Engineer: The target is isoform 2 of 6-pyruvoyl tetrahydrobiopterin synthase from Percomorphaceae.

Target sequence: MAESSGNPPAERIGYITRVQSFSACHRLHSLRLSDEENKEVYGKCNNPYGHGHNYKVEVTVRGKIDPVTGMVMNLTDLKKCIEIRTFHQTFLLSLTSTTENLAVYIWDNMAKALPASLPYEIRIHETDKNIVVYRGE

Starting minibinder: SIQHLFETEDGGFMLPFETDDGKQGAHVLTNDIEFEQIFSDIDFEALKKDPNIKAAKIELDDEGAEELVEEAENLDPEEFIEFLRKLVEKYRQ

Computed backbone of the complex, before any changes:
């Protein structure tokens, strides 16, 4: 008996990443240390007017590729939910002291705006060699 | 976390920064609610001495910074401007 032959289209999963560059400043300073101790411990990061990074932020979502549109999601919508373009956003981020907190902040904003199945990863390059990854865990 | 924040005479704000390659600059909010980033040799010490500039030094531990973020994160633009004015006055040097 011959088996029926047919290969329904395989469901395909896509990953899309938006890359955004962002400059921010911060100052590392411990209220439990003297001014001299702070300079010794933190060096350049204790600059009174801040020491900044040129962050490269990679935001990745994962989902089914819609067979009609050919998209995982609309990239304009992704841009809007993760964009750091206002003084308000920049001010909030300048209050954090770590790249890890920046990643969590971006993740939380993305998670509020998108279906729960889409957020996959926030990857932040603090420098070419120092990278922080957060996956919502 | 310690940040400097300047309020200008015309009602705008400046948040200073220095990049990894040593360039100084500021994030600027103008009085007509425009955001820009400038890179220039800004003399922040002179700004602190200018009687027309309100200079704030915001000294918070991590917990205080988190509380400030929670207070400010959902404000609309007008509420945020008033929040900044109050913050500058609270920490004015």
């Amino acid at each position: 008996m011959a088996e029926s032959s047919g290969n329904p289209p395989a469901e395909r999963i896509g990953y899309i990443t938006r890359v955004q560059s962002f400059s921010a400043c911060h100052r590392l300073h411990s209220l439990r240390l003297s001014d001299e101790e702070n300079k010794e411990v933190y060096g350049k990061c204790n600059n009174p007017y801040g020491h900044g990074h040129n962050y490269k932020v990679e935001v990745t979502v994962r989902g089914k590729i819609d067979p009609v549109t050919g998209m995982v999601m609309n990239l304009t919508d992704l841009k809007k939910c993760i964009e750091i373009r206002t003084f308000h956003q920049t001010f909030l981020l300048s209050l954090t002291s770590t790249t890890e907190n920046l990643a969590v902040y971006i993740w939380d904003n993305m998670a509020k705006a998108l279906p729960a199945s889409l957020p996959y990863e926030i990857r932040i390059h603090e420098t070419d060699k120092n990278i922080v990854v957060y996956r919502g865990e | 976390s310690i940040q400097h924040l300047f309020e200008t005479e015309d009602g705008g704000f400046m948040l200073p920064f220095e990049t990894d390659d040593g360039k100084q600059g500021a994030h600027v909010l103008t009085n007509d609610i425009e955001f820009e980033q400038i890179f220039s040799d800004i003399d922040f010490e002179a700004l602190k001495k200018d009687p027309n500039i309100k200079a704030a030094k915001i000294e918070l531990d991590d917990e205080g910074a988190e509380e400030l973020v929670e207070e400010a994160e959902n404000l609309d633009p007008e509420e945020f401007i008033e929040f900044l004015r109050k913050l500058v006055e609270k920490y004015r040097q």

All structures and outcomes here are predicted, not measured.

The first mutant carries p.Asp62Glu, p.Glu73Ile and p.Leu84Tyr. On the binder's helices, Asp62 makes no lasting contact, Glu73 grazes target His88 and Leu92, and Leu84 rests against target Phe87 and Phe91. True or false: relative to the start, these substitutions favor binding.

Analyst: False; they are predicted to disfavor it. No reliable pose emerges to explain why. The start remains the running best.

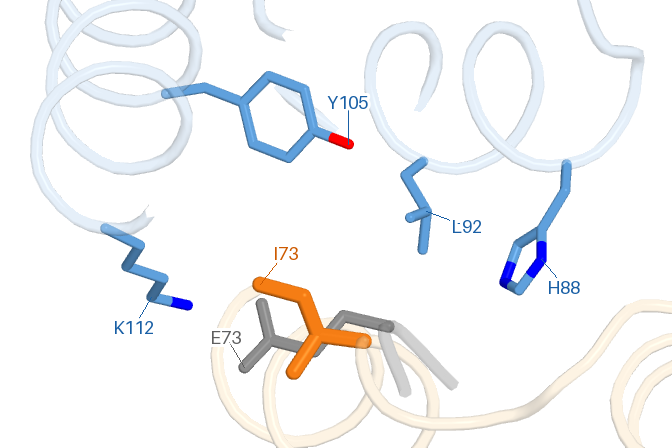
The p.Glu73Ile substitution overlaid on the earlier pose, with the old side chain gray, the new orange, and target His88, Leu92 and Tyr105 blue. Dashes in these pictures mark polar contacts in a single prediction; the text follows the consensus of the predictions, so the two can differ.

Engineer: Binder His27, on strand 3, hydrogen-bonds to the target's Ser23 backbone and touches its Phe87 and Thr90. If we make p.His27Asn with p.Glu73Ile, do we lose affinity?

Analyst: No, predicted affinity rises, and both carry forward. Asn27 keeps those contacts, while Ile73 reaches target Tyr105. A compact amide and an added hydrophobic contact may each help, but neither is isolated.

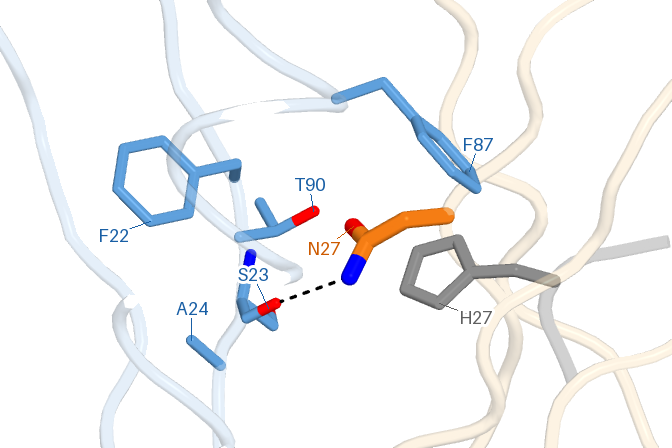
The p.His27Asn substitution beside target Ser23, Phe87 and Thr90.

Engineer: In the binder's strands, Ile2 touches target Arg27 and His29, Glu18 skims the target around Tyr49, and Gln37 touches target Phe22 and hydrogen-bonds to its Ser23. How do p.Ile2Glu, p.Glu18Asp and p.Gln37Leu alter the interaction?

Analyst: The modelled interaction is greatly diminished, with no dependable pose. Leucine cannot make glutamine's side-chain hydrogen bond, which may contribute.

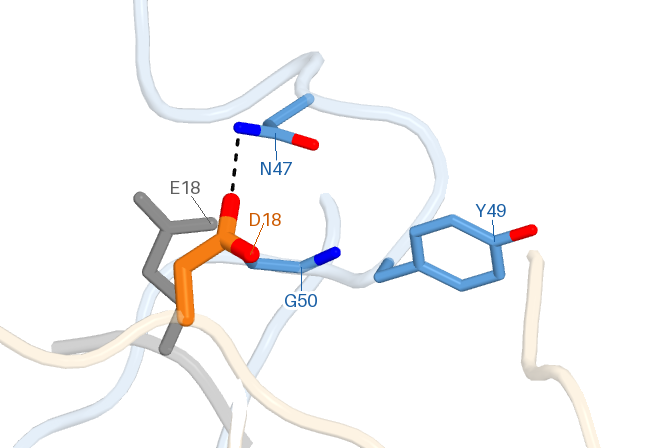
The p.Glu18Asp substitution near target Asn47, Tyr49 and Gly50.

Engineer: Binder Gln3 hydrogen-bonds to target Ser94, Asp62 has no steady partner, and Leu84 meets target Phe87 and Phe91. Would a mutant with p.Gln3Ile, p.Asp62Glu and p.Leu84Tyr outcompete the running best?

Analyst: Yes, by a wide predicted margin, so it takes over. Ile3 lies against target Ser94 and Leu95, and Glu62 remains unengaged. Tyr84 retains both phenylalanine contacts and hydrogen-bonds to target His88, while binder Asp76 gains a salt bridge to target Lys112.

Tyrosine plausibly suits an aromatic patch with a polar edge. Yet every substitution from the losing first mutant is now kept, so context evidently matters.

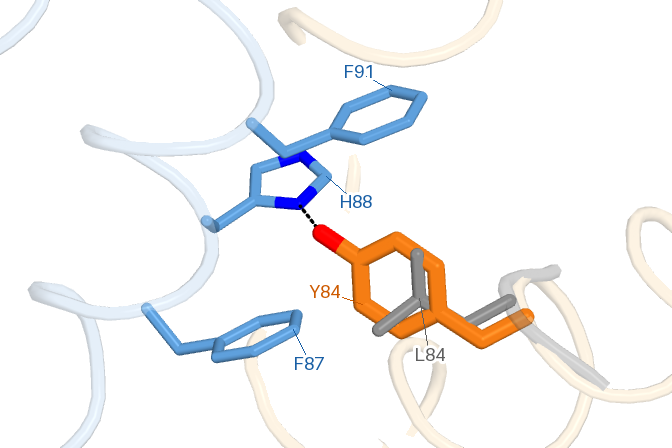
The p.Leu84Tyr substitution among target Phe87, His88 and Phe91.

Engineer: Binder strand residues Leu15 and Leu29 both touch target Phe87, and Leu15 also meets its Thr90 and Phe91. Characterise the effect of p.Leu15Glu with p.Leu29Asn.

Analyst: Very unfavorable: predicted binding suffers badly, and placement becomes uncertain. Burying a charge and an amide against hydrophobic rings is probably costly.

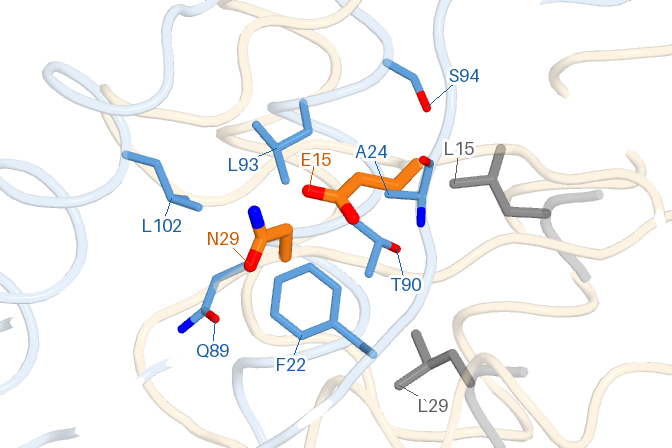
The p.Leu15Glu and p.Leu29Asn substitutions overlaid on the earlier pose, with target Phe22, Thr90 and Leu93.

Engineer: Binder Ile3 contacts target Ser94 and Leu95, and Phe80, on helix 3, contacts target His88. True or false: p.Ile3Phe with p.Phe80Ile favors binding.

Analyst: False; the prediction disfavors it. Phe3 touches target His26, Phe91 and Leu95, and Ile80 touches target Ile84, Arg85 and His88. However, the binder loses its Asp76 salt bridge and Asp20's backbone bond to target Gly52, which may outweigh the new packing.

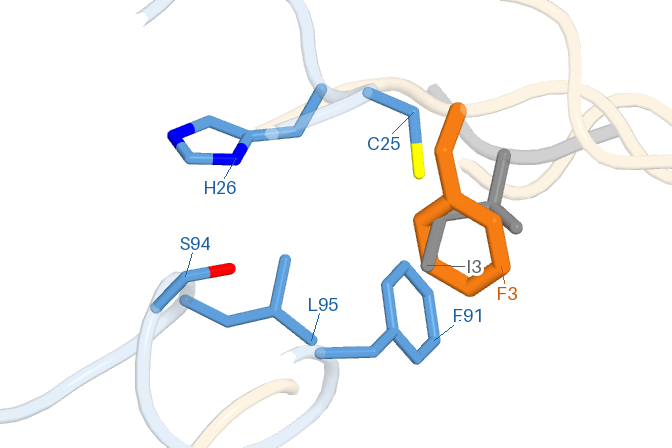
The p.Ile3Phe substitution with target His26, Phe91 and Leu95.

Engineer: Binder Phe13, on strand 2, only brushes target Phe87, and Glu66, on helix 2, has no stable contact. If we make p.Phe13Asn and p.Glu66Asp, do we lose affinity?

Analyst: Yes, computed affinity falls sharply. Asn13 meets target Phe87 and Asp66 grazes target Thr96, but the binder's Asp76 salt bridge and Tyr84 hydrogen bond disappear. Perhaps Phe13 supports the fold that positions them.

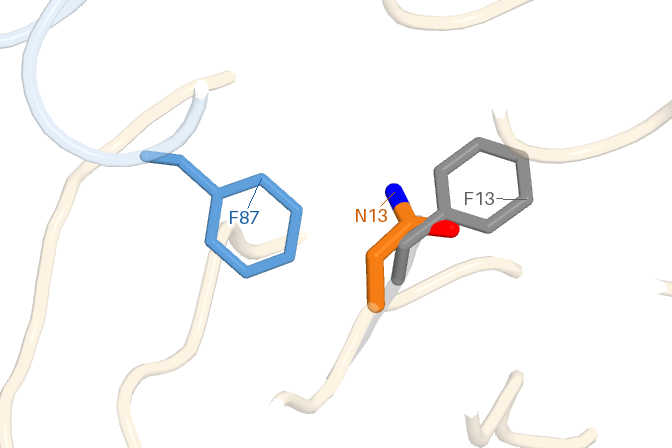
The p.Phe13Asn substitution beside target Phe87.

Engineer: On binder helix 3, Pro77 rests on target Ile84 and Arg85, and Tyr84 engages target Phe87, His88 and Phe91. State how p.Pro77Asp with p.Tyr84Ser alters the interaction.

Analyst: It is predicted to be severely diminished, without a trustworthy pose. Serine probably leaves a gap where the ring sat, and aspartate may suit the target's isoleucine poorly.

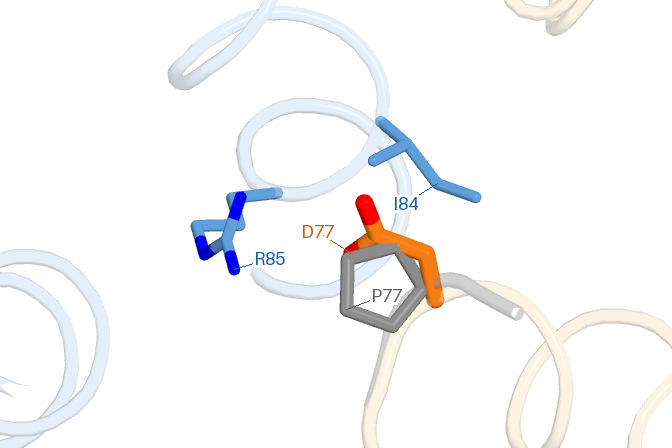
The p.Pro77Asp substitution near target Ile84 and Arg85.

Engineer: Binder Leu15 sits against target Phe87, Thr90 and Phe91, while Gln37 touches target Phe22 and bonds to its Ser23 backbone. Would p.Leu15Thr with p.Gln37Phe outcompete the running best?

Analyst: No, it is expected to lose heavily. The pose is unresolved, but threonine offers less hydrophobic surface and phenylalanine lacks the bonding amide, so either could be responsible.

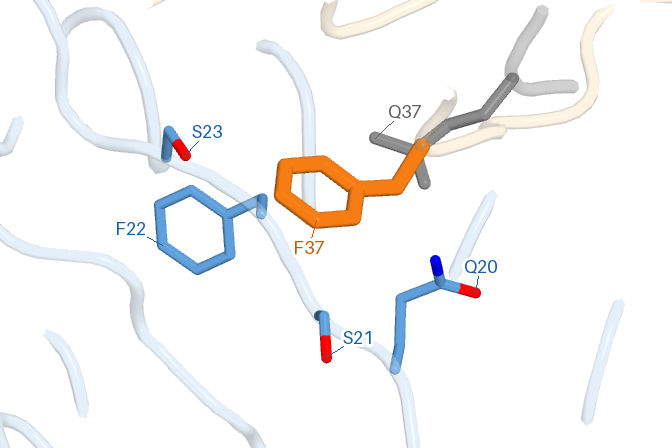
The p.Gln37Phe substitution with target Ser21, Phe22 and Ser23.

Engineer: Binder Ile33, on strand 4, touches target Ile84, while binder Gln24 and Glu66 lack steady contacts. Characterise the effect of p.Gln24Lys, p.Ile33Val and p.Glu66Ala.

Analyst: Favorable: predicted binding improves, and all three stay. Val33 merely grazes target Ile84 and the others remain unengaged, so the contacts don't explain the gain.

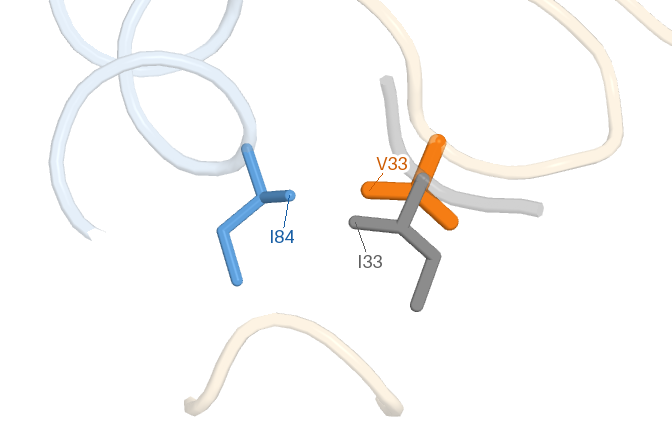
The p.Ile33Val substitution beside target Ile84.

Engineer: Binder Ile2 touches target Arg27 and His29, Thr19 touches target Gly52 and His53, and Tyr84 bonds to target His88. True or false: p.Ile2Val, p.Thr19Ile and p.Tyr84Phe together favor binding.

Analyst: False; modelled binding weakens. All three keep their packing partners, but Phe84 lacks the hydroxyl for that hydrogen bond. This may contribute, alongside contacts lost elsewhere.

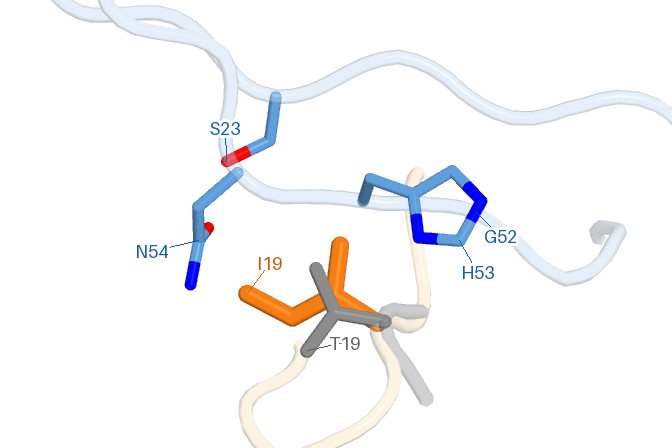
The p.Thr19Ile substitution near target Gly52, His53 and Asn54.

Engineer: Binder His4 and Asn27 bond to the target backbone at Pro48 and Ser23 respectively, and Thr19 lies against target Gly52 and His53. If we make p.His4Trp, p.Thr19His and p.Asn27Leu, do we lose affinity?

Analyst: Yes, predicted affinity drops steeply, and no convincing pose remains. Leucine removes a hydrogen-bonding group, and the larger rings may crowd the interface.

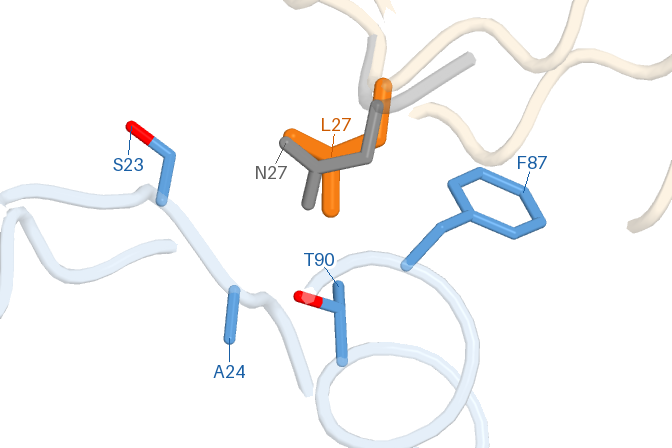
The p.Asn27Leu substitution with target Ser23, Phe87 and Thr90.

Engineer: Binder Phe17 lies along target Ser23 to Cys25, Asp21 bonds from a loop to target Asn54, and Phe83 meets target His88 and Phe91. How do p.Phe17Ile, p.Asp21His and p.Phe83Trp alter the interaction?

Analyst: It is much diminished in the prediction, with no settled pose. Reshaping two packed side chains while replacing a hydrogen-bond partner may spoil the fit.

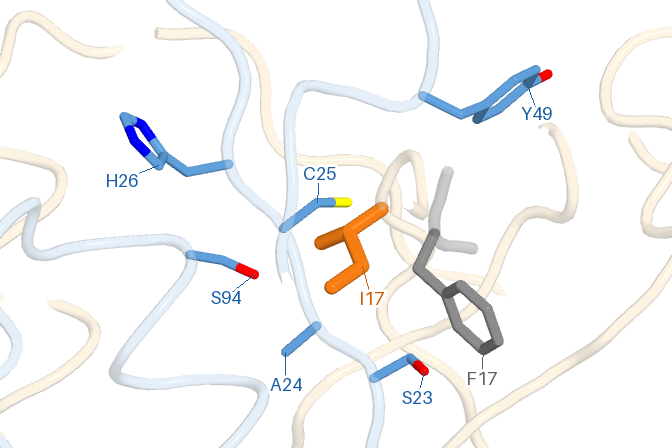
The p.Phe17Ile substitution overlaid on the earlier pose, with target Ser23, Ala24 and Cys25.

Engineer: Binder Asn27 bonds to the target's Ser23 backbone, and binder Glu34 has no regular contact. Would p.Asn27Gln with p.Glu34Thr outcompete the running best?

Analyst: No, it is predicted to lose badly and cannot be placed reliably. Glutamine's extra methylene may misplace the amide, though an effect of Thr34 on strand 4 cannot be excluded.

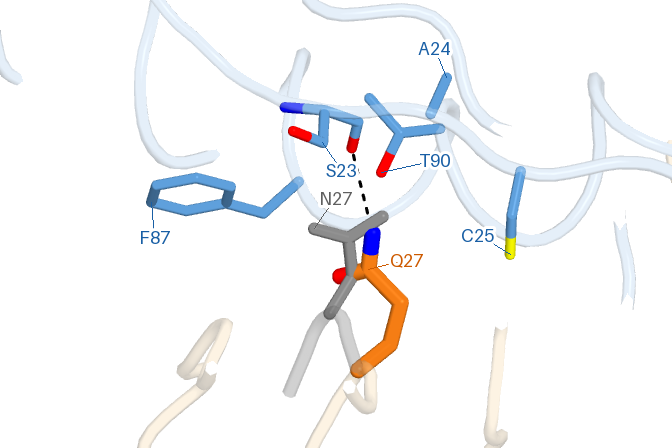
The p.Asn27Gln substitution near target Ser23, Phe87 and Thr90.

Engineer: Binder Val28, on strand 3, brushes target Phe87, and Phe39, in a loop, brushes target Ser23. Characterise the effect of p.Val28Arg with p.Phe39Asn.

Analyst: Favorable: computed binding improves, giving a new running best. Arg28 still only brushes target Phe87, and Asn39 has no steady partner. The benefit may be indirect: binder Asp20 and Lys23 gain hydrogen bonds to target Gly52 and Ser23 respectively, and Val33 settles against target Ile84.

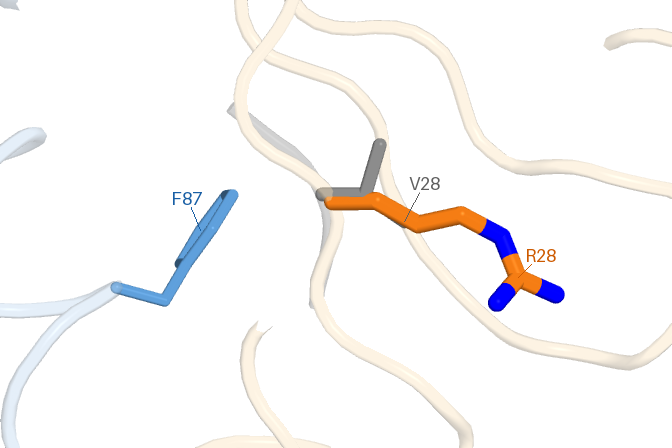
The p.Val28Arg substitution beside target Phe87.

Engineer: Binder Leu29 touches target Phe87, Gln37 bonds to target Ser23, and Leu68, on helix 2, touches target Leu95. True or false: p.Leu29Ala, p.Gln37Lys and p.Leu68Lys together favor binding.

Analyst: False; they are predicted to disfavor it strongly, leaving no credible pose. Lost packing, a missing amide and a charge beside a hydrophobic partner could all contribute.

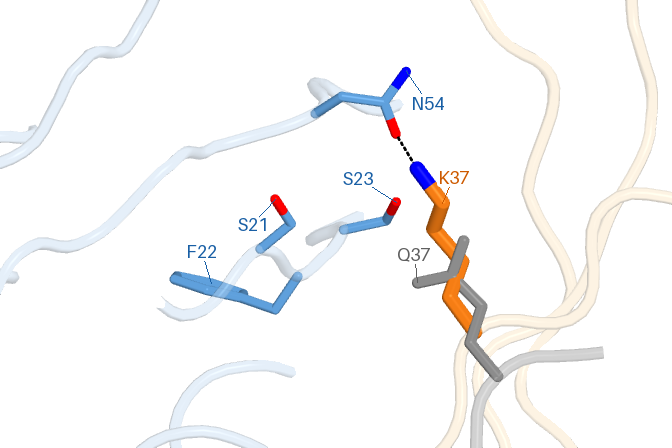
The p.Gln37Lys substitution with target Phe22, Ser23 and Asn54.

Engineer: Which design is best overall?

Analyst: The one combining p.Gln3Ile, p.Gln24Lys, p.His27Asn, p.Val28Arg, p.Ile33Val, p.Phe39Asn, p.Asp62Glu, p.Glu66Ala, p.Glu73Ile and p.Leu84Tyr. It is predicted to bind far better than the start, through a confidently modelled interface.

Final sequence: SIIHLFETEDGGFMLPFETDDGKKGANRLTNDVEFEQINSDIDFEALKKDPNIKAAKIELDEEGAAELVEEAINLDPEEFIEFYRKLVEKYRQ

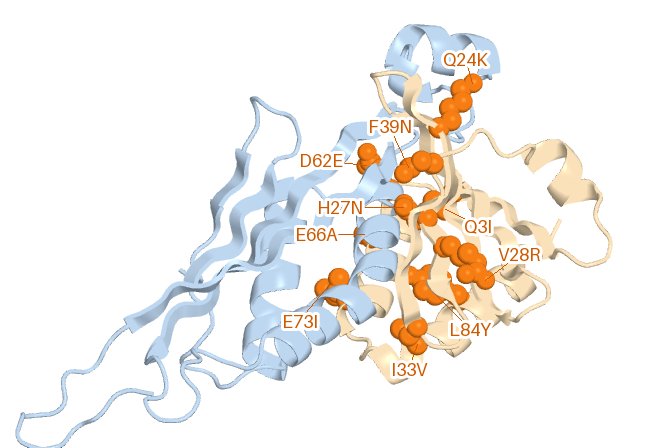
The whole final complex, with the target pale blue, the binder pale orange and side chains that differ from the start as orange spheres.

Engineer: What does this target want from a binder?

Analyst: The predictions favor hydrophobic cover for the target's helical Phe87, Phe91 and Leu95, supplied by binder residues including Ile3, Leu15, Leu29, Leu68 and Phe83, with Ile73 extending to target Tyr105. At binder position 84, they favor an aromatic ring that can also hydrogen-bond to target His88. Around target Ser23, they favor the amides of binder Asn27 and Gln37. Binder Asp20 and Asp21 add hydrogen bonds along target His51 to Asn54, and Asp76 pairs with target Lys112.

They disfavor shrinking the contacting leucines or making them polar, replacing those amides, and gaining packing at the expense of polar bonds. Because the substitutions come in groups, each single-position preference remains an inference.